Designing a nanobody against a Fis-like protein

The target is a putative Fis-like DNA-binding protein from Hahellaceae: MNTETLASSTTESLADTGRPSCQLYVDQKDKPGTLRDSVDQSLARYFGQLDGLEVRDIYNMVLSEVEAPLMEQTLRFTRNNQTRAAEILGLNRGTLRKKLKQYGLL

The starting nanobody, numbered sequentially along its chain, is: QVQLQESGGGLVQAGGSLRLSCAASGTISSFRRTGWYRQAPGKERELVAGIYFGGGTLYADSVKSRFTISRDNAKNTVYLQMNSLKPEDTAVYYCAASREVFTENLYWGQGTQVTVSS

This is the structural model for those sequences.
């Protein structure tokens, strides 16, 4: 059984973090973290592991690692309503479907 | 489940070339990273080359400029073109894939032997 510990720190009041949903707030530890911090930490670990390796052309790979969960979580939020997902994301329906196919979410 | 099947290994003279293929039973484009590892006798398995969703690549310094990784999503296949082969390239070559970019959780093929004679 998974016990969730709600961080009741007073420092969270600015973001109205009493809501159960994450609002770009991903750190589950003692200090607030952001989506940006999570990406930064992952990339720092990634680059730190590249000793002896040559890496090229990772721009789209890195961006897609954020875009894919954005698509997936938006679909979950709308219960797979693609019209509503497109509205939330600010994409036209055709663009959304192309990206969903690209990420294997369709 | 996901199955990875390597082919194209064999015996080749130093300076020669081989092309390895890895066919996936699932959709290869659903993986965030696909690549090749190798293990020589008495050594640990090492990354040789990788290709990411979105097209980025990585190569071990020991094989850069000689090896080229590529992916054909329509054929659900990843390739390793190995040129200018050296005896030290002798190893079992494994196809591997991950659903995560920055991970050690890999699906593995069974391996294919590459032997480079001097």
């Amino acid at each position: 059984m998974n016990t969730e510990t709600l961080a009741s720190s007073t420092t969270e009041s600015l973001a109205d973090t009493g809501r159960p949903s994450c609002q770009l707030y991903v750190d589950q530890k003692d200090k607030p973290g952001t989506l940006r911090d999570s990406v930064d930490q992952s990339l720092a670990r990634y680059f730190g592991q590249l000793d002896g390796l040559e890496v090229r052309d990772i721009y789209n790979m890195v961006l897609s690692e954020v875009e894919a969960p954005l698509m997936e979580q938006t679909l979950r939020f709308t219960r797979n309503n693609q019209t509503r997902a497109a509205e939330i994301l600010g994409l036209n329906r055709g663009t959304l479907r192309k990206k969903l196919k690209q990420y294997g979410l369709l | 489940q996901v199955q990875l099947q390597e082919s194209g290994g064999g015996l080749v003279q130093a300076g020669g070339s081989l092309r390895l293929s890895c066919a996936a039973s699932g959709t290869i484009s659903s993986f965030r990273r696909t690549g090749w590892y190798r293990q020589a006798p008495g050594k640990e398995r090492e990354l040789v080359a990788g290709i990411y969703f979105g097209g980025g690549t990585l190569y071990a310094d020991s094989v850069k400029s000689r090896f080229t990784i590529s992916r054909d999503n329509a054929k659900n296949t990843v390739y390793l073109q190995m040129n200018s082969l050296k005896p030290e390239d002798t190893a079992v070559y494994y196809c591997a894939a991950s659903r995560e970019v920055f991970t050690e959780n890999l699906y593995w093929g069974q391996g294919t032997q590459v032997t480079v004679s001097s």

All structures and outcomes here are computed, so a prediction rather than an experiment decides how each design ranks.

Design 1. The edits are G to A at position 54 and G to Y at position 56, both in CDR2. The design ranks far lower than the starting nanobody, which stays the template. G54 has no stable contact and G56 only grazes target R56 and D57, yet the variant cannot be placed reliably. The loop may need glycine's flexibility or small size.

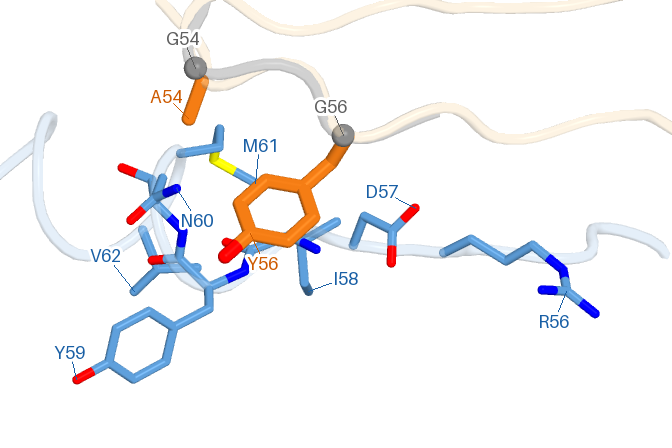
G to A at 54 and G to Y at 56, overlaid on the template's pose near target R56, D57 and M61, with old side chains gray, new ones orange and target residues blue. These views use one predicted model apiece and draw its polar contacts as dashes; the text follows the consensus of the predictions, so the two can differ.

Design 2. CDR2 takes Y to W at position 52, F to I at position 53 and G to R at position 56. It comes out far behind in the prediction. In the template, Y52 hydrogen-bonds to target Y46 and lies against Y46, I58 and M61, while F53 touches target S64, Q102 and Y103. The variant's binding mode is uncertain, and no single edit can be blamed.

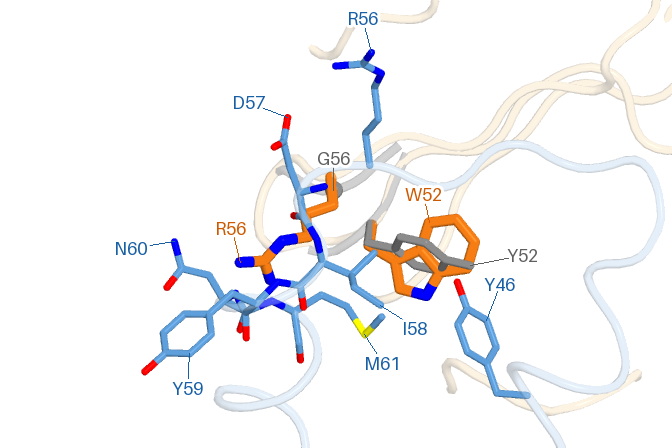
Y to W at 52 and G to R at 56, overlaid on the template's pose near target Y46, D57 and M61.

Design 3. The edit is E to D at position 104, in CDR3. The ranking is about level, and the template stays. E104 forms a salt bridge with target R45, whereas the shorter aspartate finds no lasting partner. That bridge seems to contribute little here.

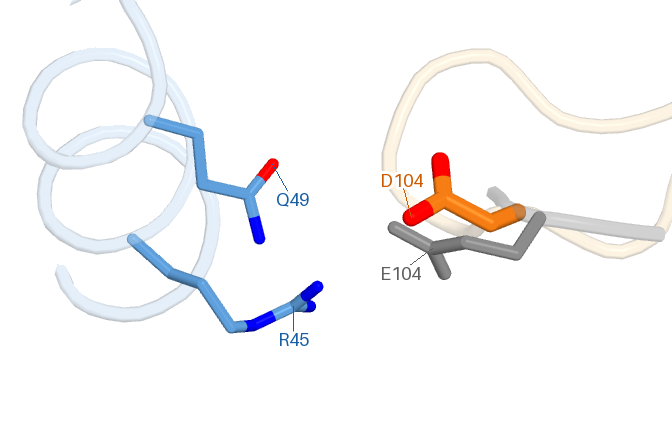
E to D at 104, with target R45 and Q49.

Design 4. With F to Y at position 102, in CDR3, the prediction is essentially unchanged, so the edit is not kept. F102 rests against target S42, L43, Y46 and M61. Tyrosine hydrogen-bonds to the side chain and backbone of S42 and leans on R45, Y46 and Q49. The polar gains may just offset the lost hydrophobic contact with L43 and M61.

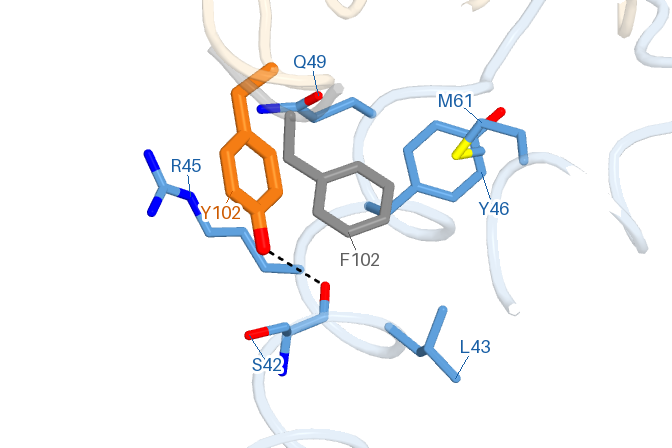
F to Y at 102, with target S42, L43, R45, Y46, Q49 and M61.

Design 5. This design pairs F to Y at position 53 with G to R at position 56, and it ranks far lower. No dependable complex emerges. Adding a hydroxyl at 53 is chemically modest, so suspicion falls on replacing G56, as in designs 1 and 2, though that edit is not isolated.

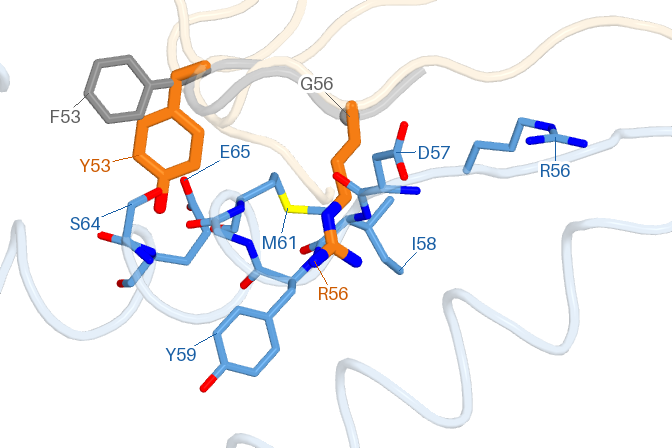
F to Y at 53 and G to R at 56, overlaid on the template's pose near target R56, D57, M61 and S64.

Design 6. The edits are R to K at position 32 in CDR1, Y to L at position 59 in CDR2, and E to D at position 104. The design comes out ahead and becomes the template. K32 preserves the salt bridge to target E65 and also packs against it. L59 keeps the main-chain hydrogen bond to target E54, which needs no particular side chain. D104 gives up target R45, F53 loses target S64 and Y103, and binder L58 loses target L53. Since D104 alone is neutral, the gain may involve 32 or 59, but the contacts do not settle it.

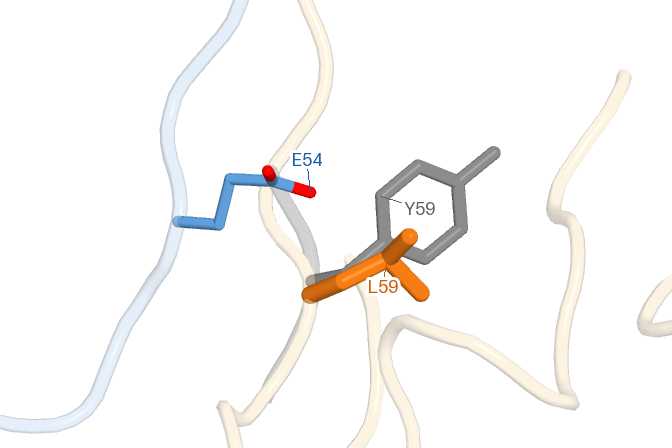
Y to L at 59, with target E54.

Design 7. CDR2 receives Y to Q at position 52, G to V at position 55 and T to V at position 57. The result ranks far lower, with no trustworthy placement on the target. Glutamine removes the ring lying against target Y46, and valine may crowd the spot where G55 skims target D57, I58 and M61. T57 bonds to target R56 through its backbone, which valine could in principle also do.

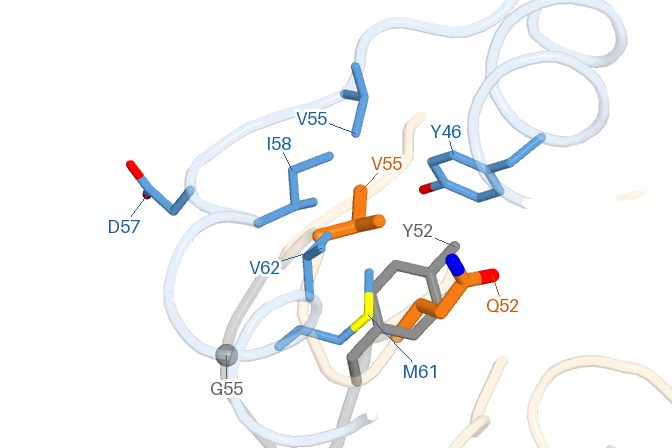
Y to Q at 52 and G to V at 55, overlaid on the template's pose near target Y46, D57, I58 and M61.

Design 8. Here the edits are K to R at position 32, T to M at position 34 and Y to H at position 52. The design comes out behind. R32 retains the salt bridge to target E65 without lysine's packing, and CDR1 position 34 has no regular contact either way. H52 touches only target M61, losing Y46 and I58, while F102 picks up target L43.

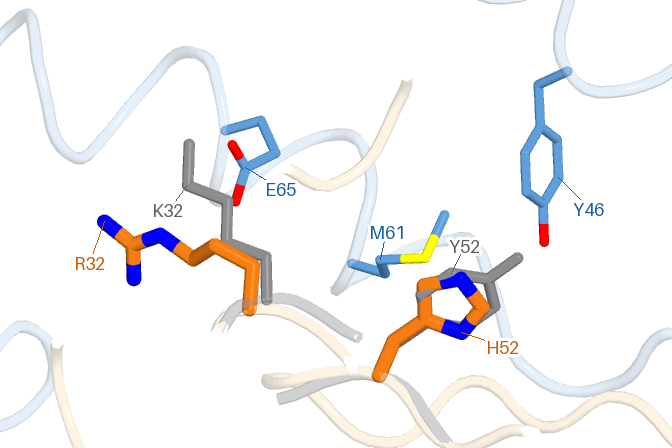
Y to H at 52 and K to R at 32, with the old binder overlaid on the new pose near target Y46, M61 and E65.

Design 9. On its own, Y to H at position 52 ranks lower. Again F102 gains target L43, and the smaller ring keeps target M61 but loses I58 and both its packing and hydrogen bond with Y46. In this template, histidine apparently falls short of Y46, which could also account for design 8.

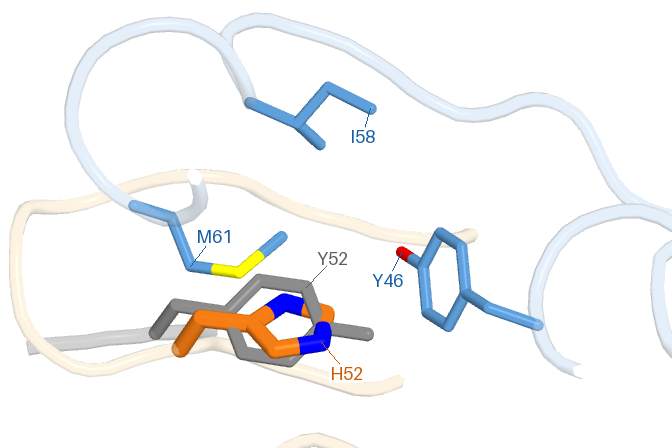
Y to H at 52, with target Y46, I58 and M61.

Design 10. Combining Y to H at position 52 with V to I at position 101, in CDR3, puts the design far behind. The template's V101 sits against target M61 and E65, so both edits alter side chains that meet M61. The modelled complex is too uncertain to show why the pair fares worse than histidine alone.

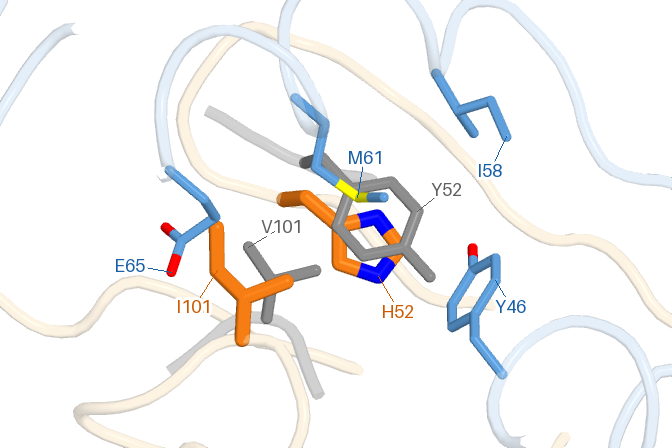
Y to H at 52 and V to I at 101, with target Y46, I58, M61 and E65.

Design 11. CDR3 takes V to I at position 101 and T to L at position 103. The design ranks higher, and both edits enter the template. I101 keeps target M61 and E65 and extends to Y46. Where T103 has no stable contact, L103 lies against target Q49 and hydrogen-bonds to it through its own backbone. F102 now touches target R45, and D104 forms a salt bridge with it. The larger hydrophobic side chains may together seat the loop more fully on the target helix.

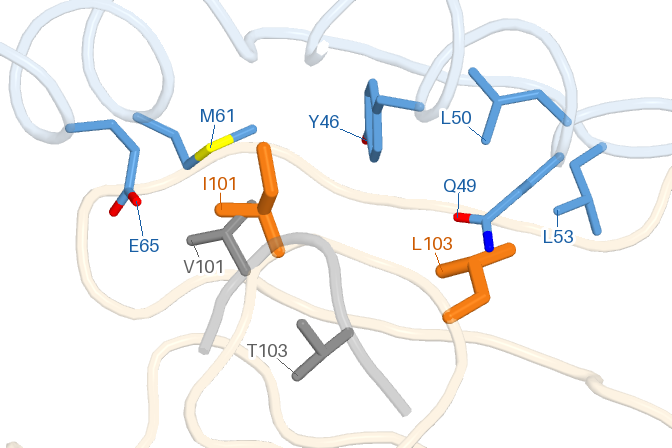
V to I at 101 and T to L at 103, with target Y46, Q49, M61 and E65.

Design 12. The edits are Y to M at position 52, F to N at position 102 and L to M at position 103. The prediction puts this design far behind and cannot settle its position. The template's Y52 and F102 both press on target Y46, and L103 on Q49. Removing both aromatic rings plausibly leaves Y46 poorly covered.

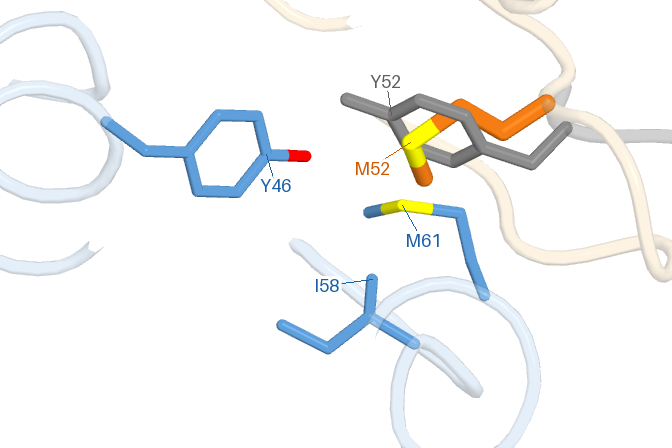
Y to M at 52, with target Y46, I58 and M61.

Design 13. The edit is R to Y at position 33, in CDR1. It comes out ahead and is carried forward. Neither side chain holds a contact with the target, so the effect is probably indirect, perhaps through loop shape or the removal of a charge. Elsewhere, binder L58 gains target L50 and L53, D104 hydrogen-bonds to target Q49, and Y52 loses target I58.

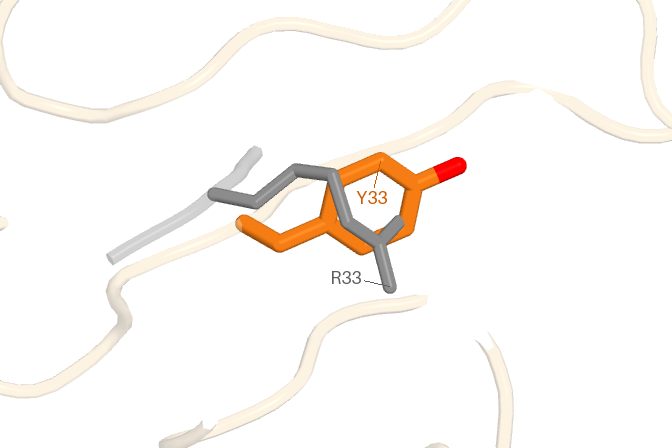
R to Y at 33, with no target residue near enough to draw.

Design 14. CDR2 takes G to Q at position 56, L to I at position 58 and L to D at position 59. The design ranks lower. The template's G56 now has a main-chain hydrogen bond to target D57, which Q56 exchanges for packing on D57 and M61. I58 keeps target L53 and V55 but loses L50. D59 still bonds to the backbone of target E54, while framework D61 ends up near that like-charged residue. The backbone bonds from T57 to target R56 and from D61 to target G52 vanish, suggesting that pairing with the target strand is disrupted.

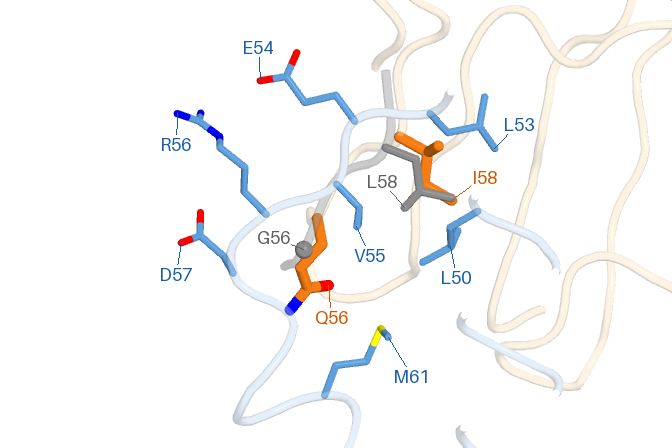
L to I at 58 and G to Q at 56, with target L50, L53, V55, D57 and M61.

Design 15. This design joins Y to H at position 52 with F to Y at position 102. It ranks higher and becomes the template. H52 now matches tyrosine's contacts, hydrogen-bonding to target Y46 and resting on Y46 and M61. Y102 keeps target S42, R45 and Y46 and adds a hydrogen bond to S42. These changes come with small apparent costs: binder E100 approaches the like-charged target E65, and D61 stops packing against target G52. Neither edit helps alone in earlier templates, so the gain probably depends on their pairing or on the intervening edits.

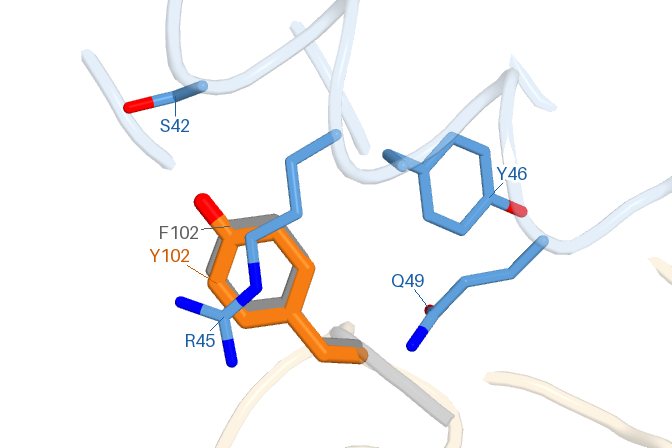
F to Y at 102, with target S42, R45, Y46 and Q49.

Design 16. With G to T at position 56 and Y to F at position 102, the design comes out far behind. T56 hydrogen-bonds to the backbone of target D57 and presses on D57, I58 and M61, replacing glycine's main-chain bond. F102 keeps its packing but loses the hydrogen bond to target S42. L103 gains target Y46, while L58 loses target L53 and framework K64 loses target E54. A side chain at 56 may again disturb the fit along the strand, although the missing hydroxyl could share the blame.

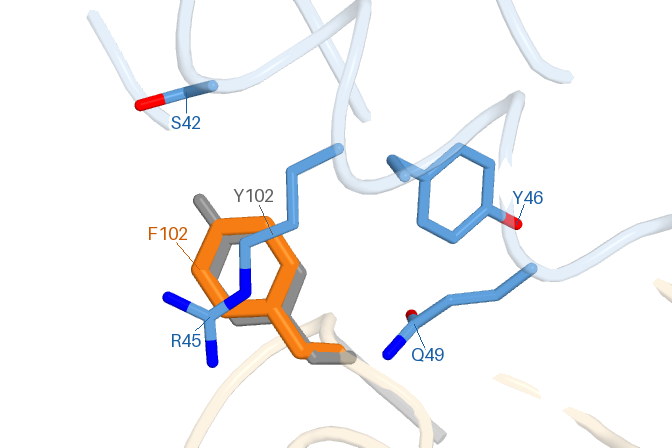
Y to F at 102, with target S42, R45, Y46 and Q49.

The best overall is design 15, which ranks far higher than the start in the prediction and has a confidently modelled interface. It carries K32, Y33, H52, L59, I101, Y102, L103 and D104: QVQLQESGGGLVQAGGSLRLSCAASGTISSFKYTGWYRQAPGKERELVAGIHFGGGTLLADSVKSRFTISRDNAKNTVYLQMNSLKPEDTAVYYCAASREIYLDNLYWGQGTQVTVSS

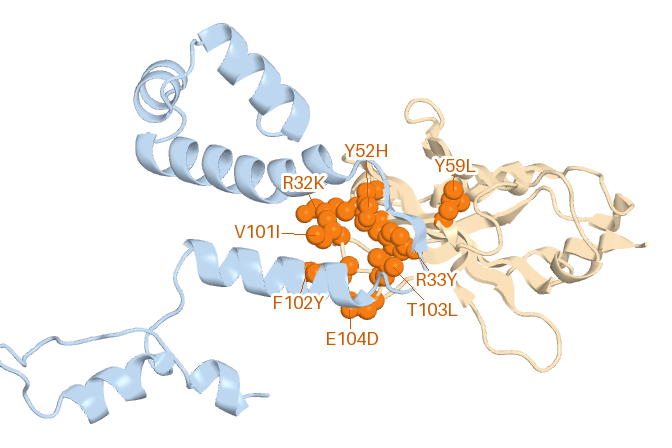
The final complex, with the target pale blue, the binder pale orange and side chains that differ from the start as orange spheres.

On the target's helices, the predictions favor covering Y46 and M61 with rings and hydrophobic side chains. Binder position 52 suits a ring that hydrogen-bonds to target Y46, either tyrosine or, in the final setting, histidine. Position 102 suits an aromatic, with tyrosine also bonding to target S42. I101 and L103, favored as a pair, extend the coverage to target Q49. At the edges, K32 meets target E65 and D104 meets target R45, though the latter bridge is dispensable early on. Tyrosine is preferred to arginine at 33 despite making no direct contact.

Along the target's strand, the predictions favor backbone pairing by binder positions 56, 57, 59 and 61, with L58 against target L50, L53 and V55. They argue against removing both rings beside target Y46 and against replacing the CDR2 glycines. Every design that replaces G56 ranks lower, although each also carries other edits.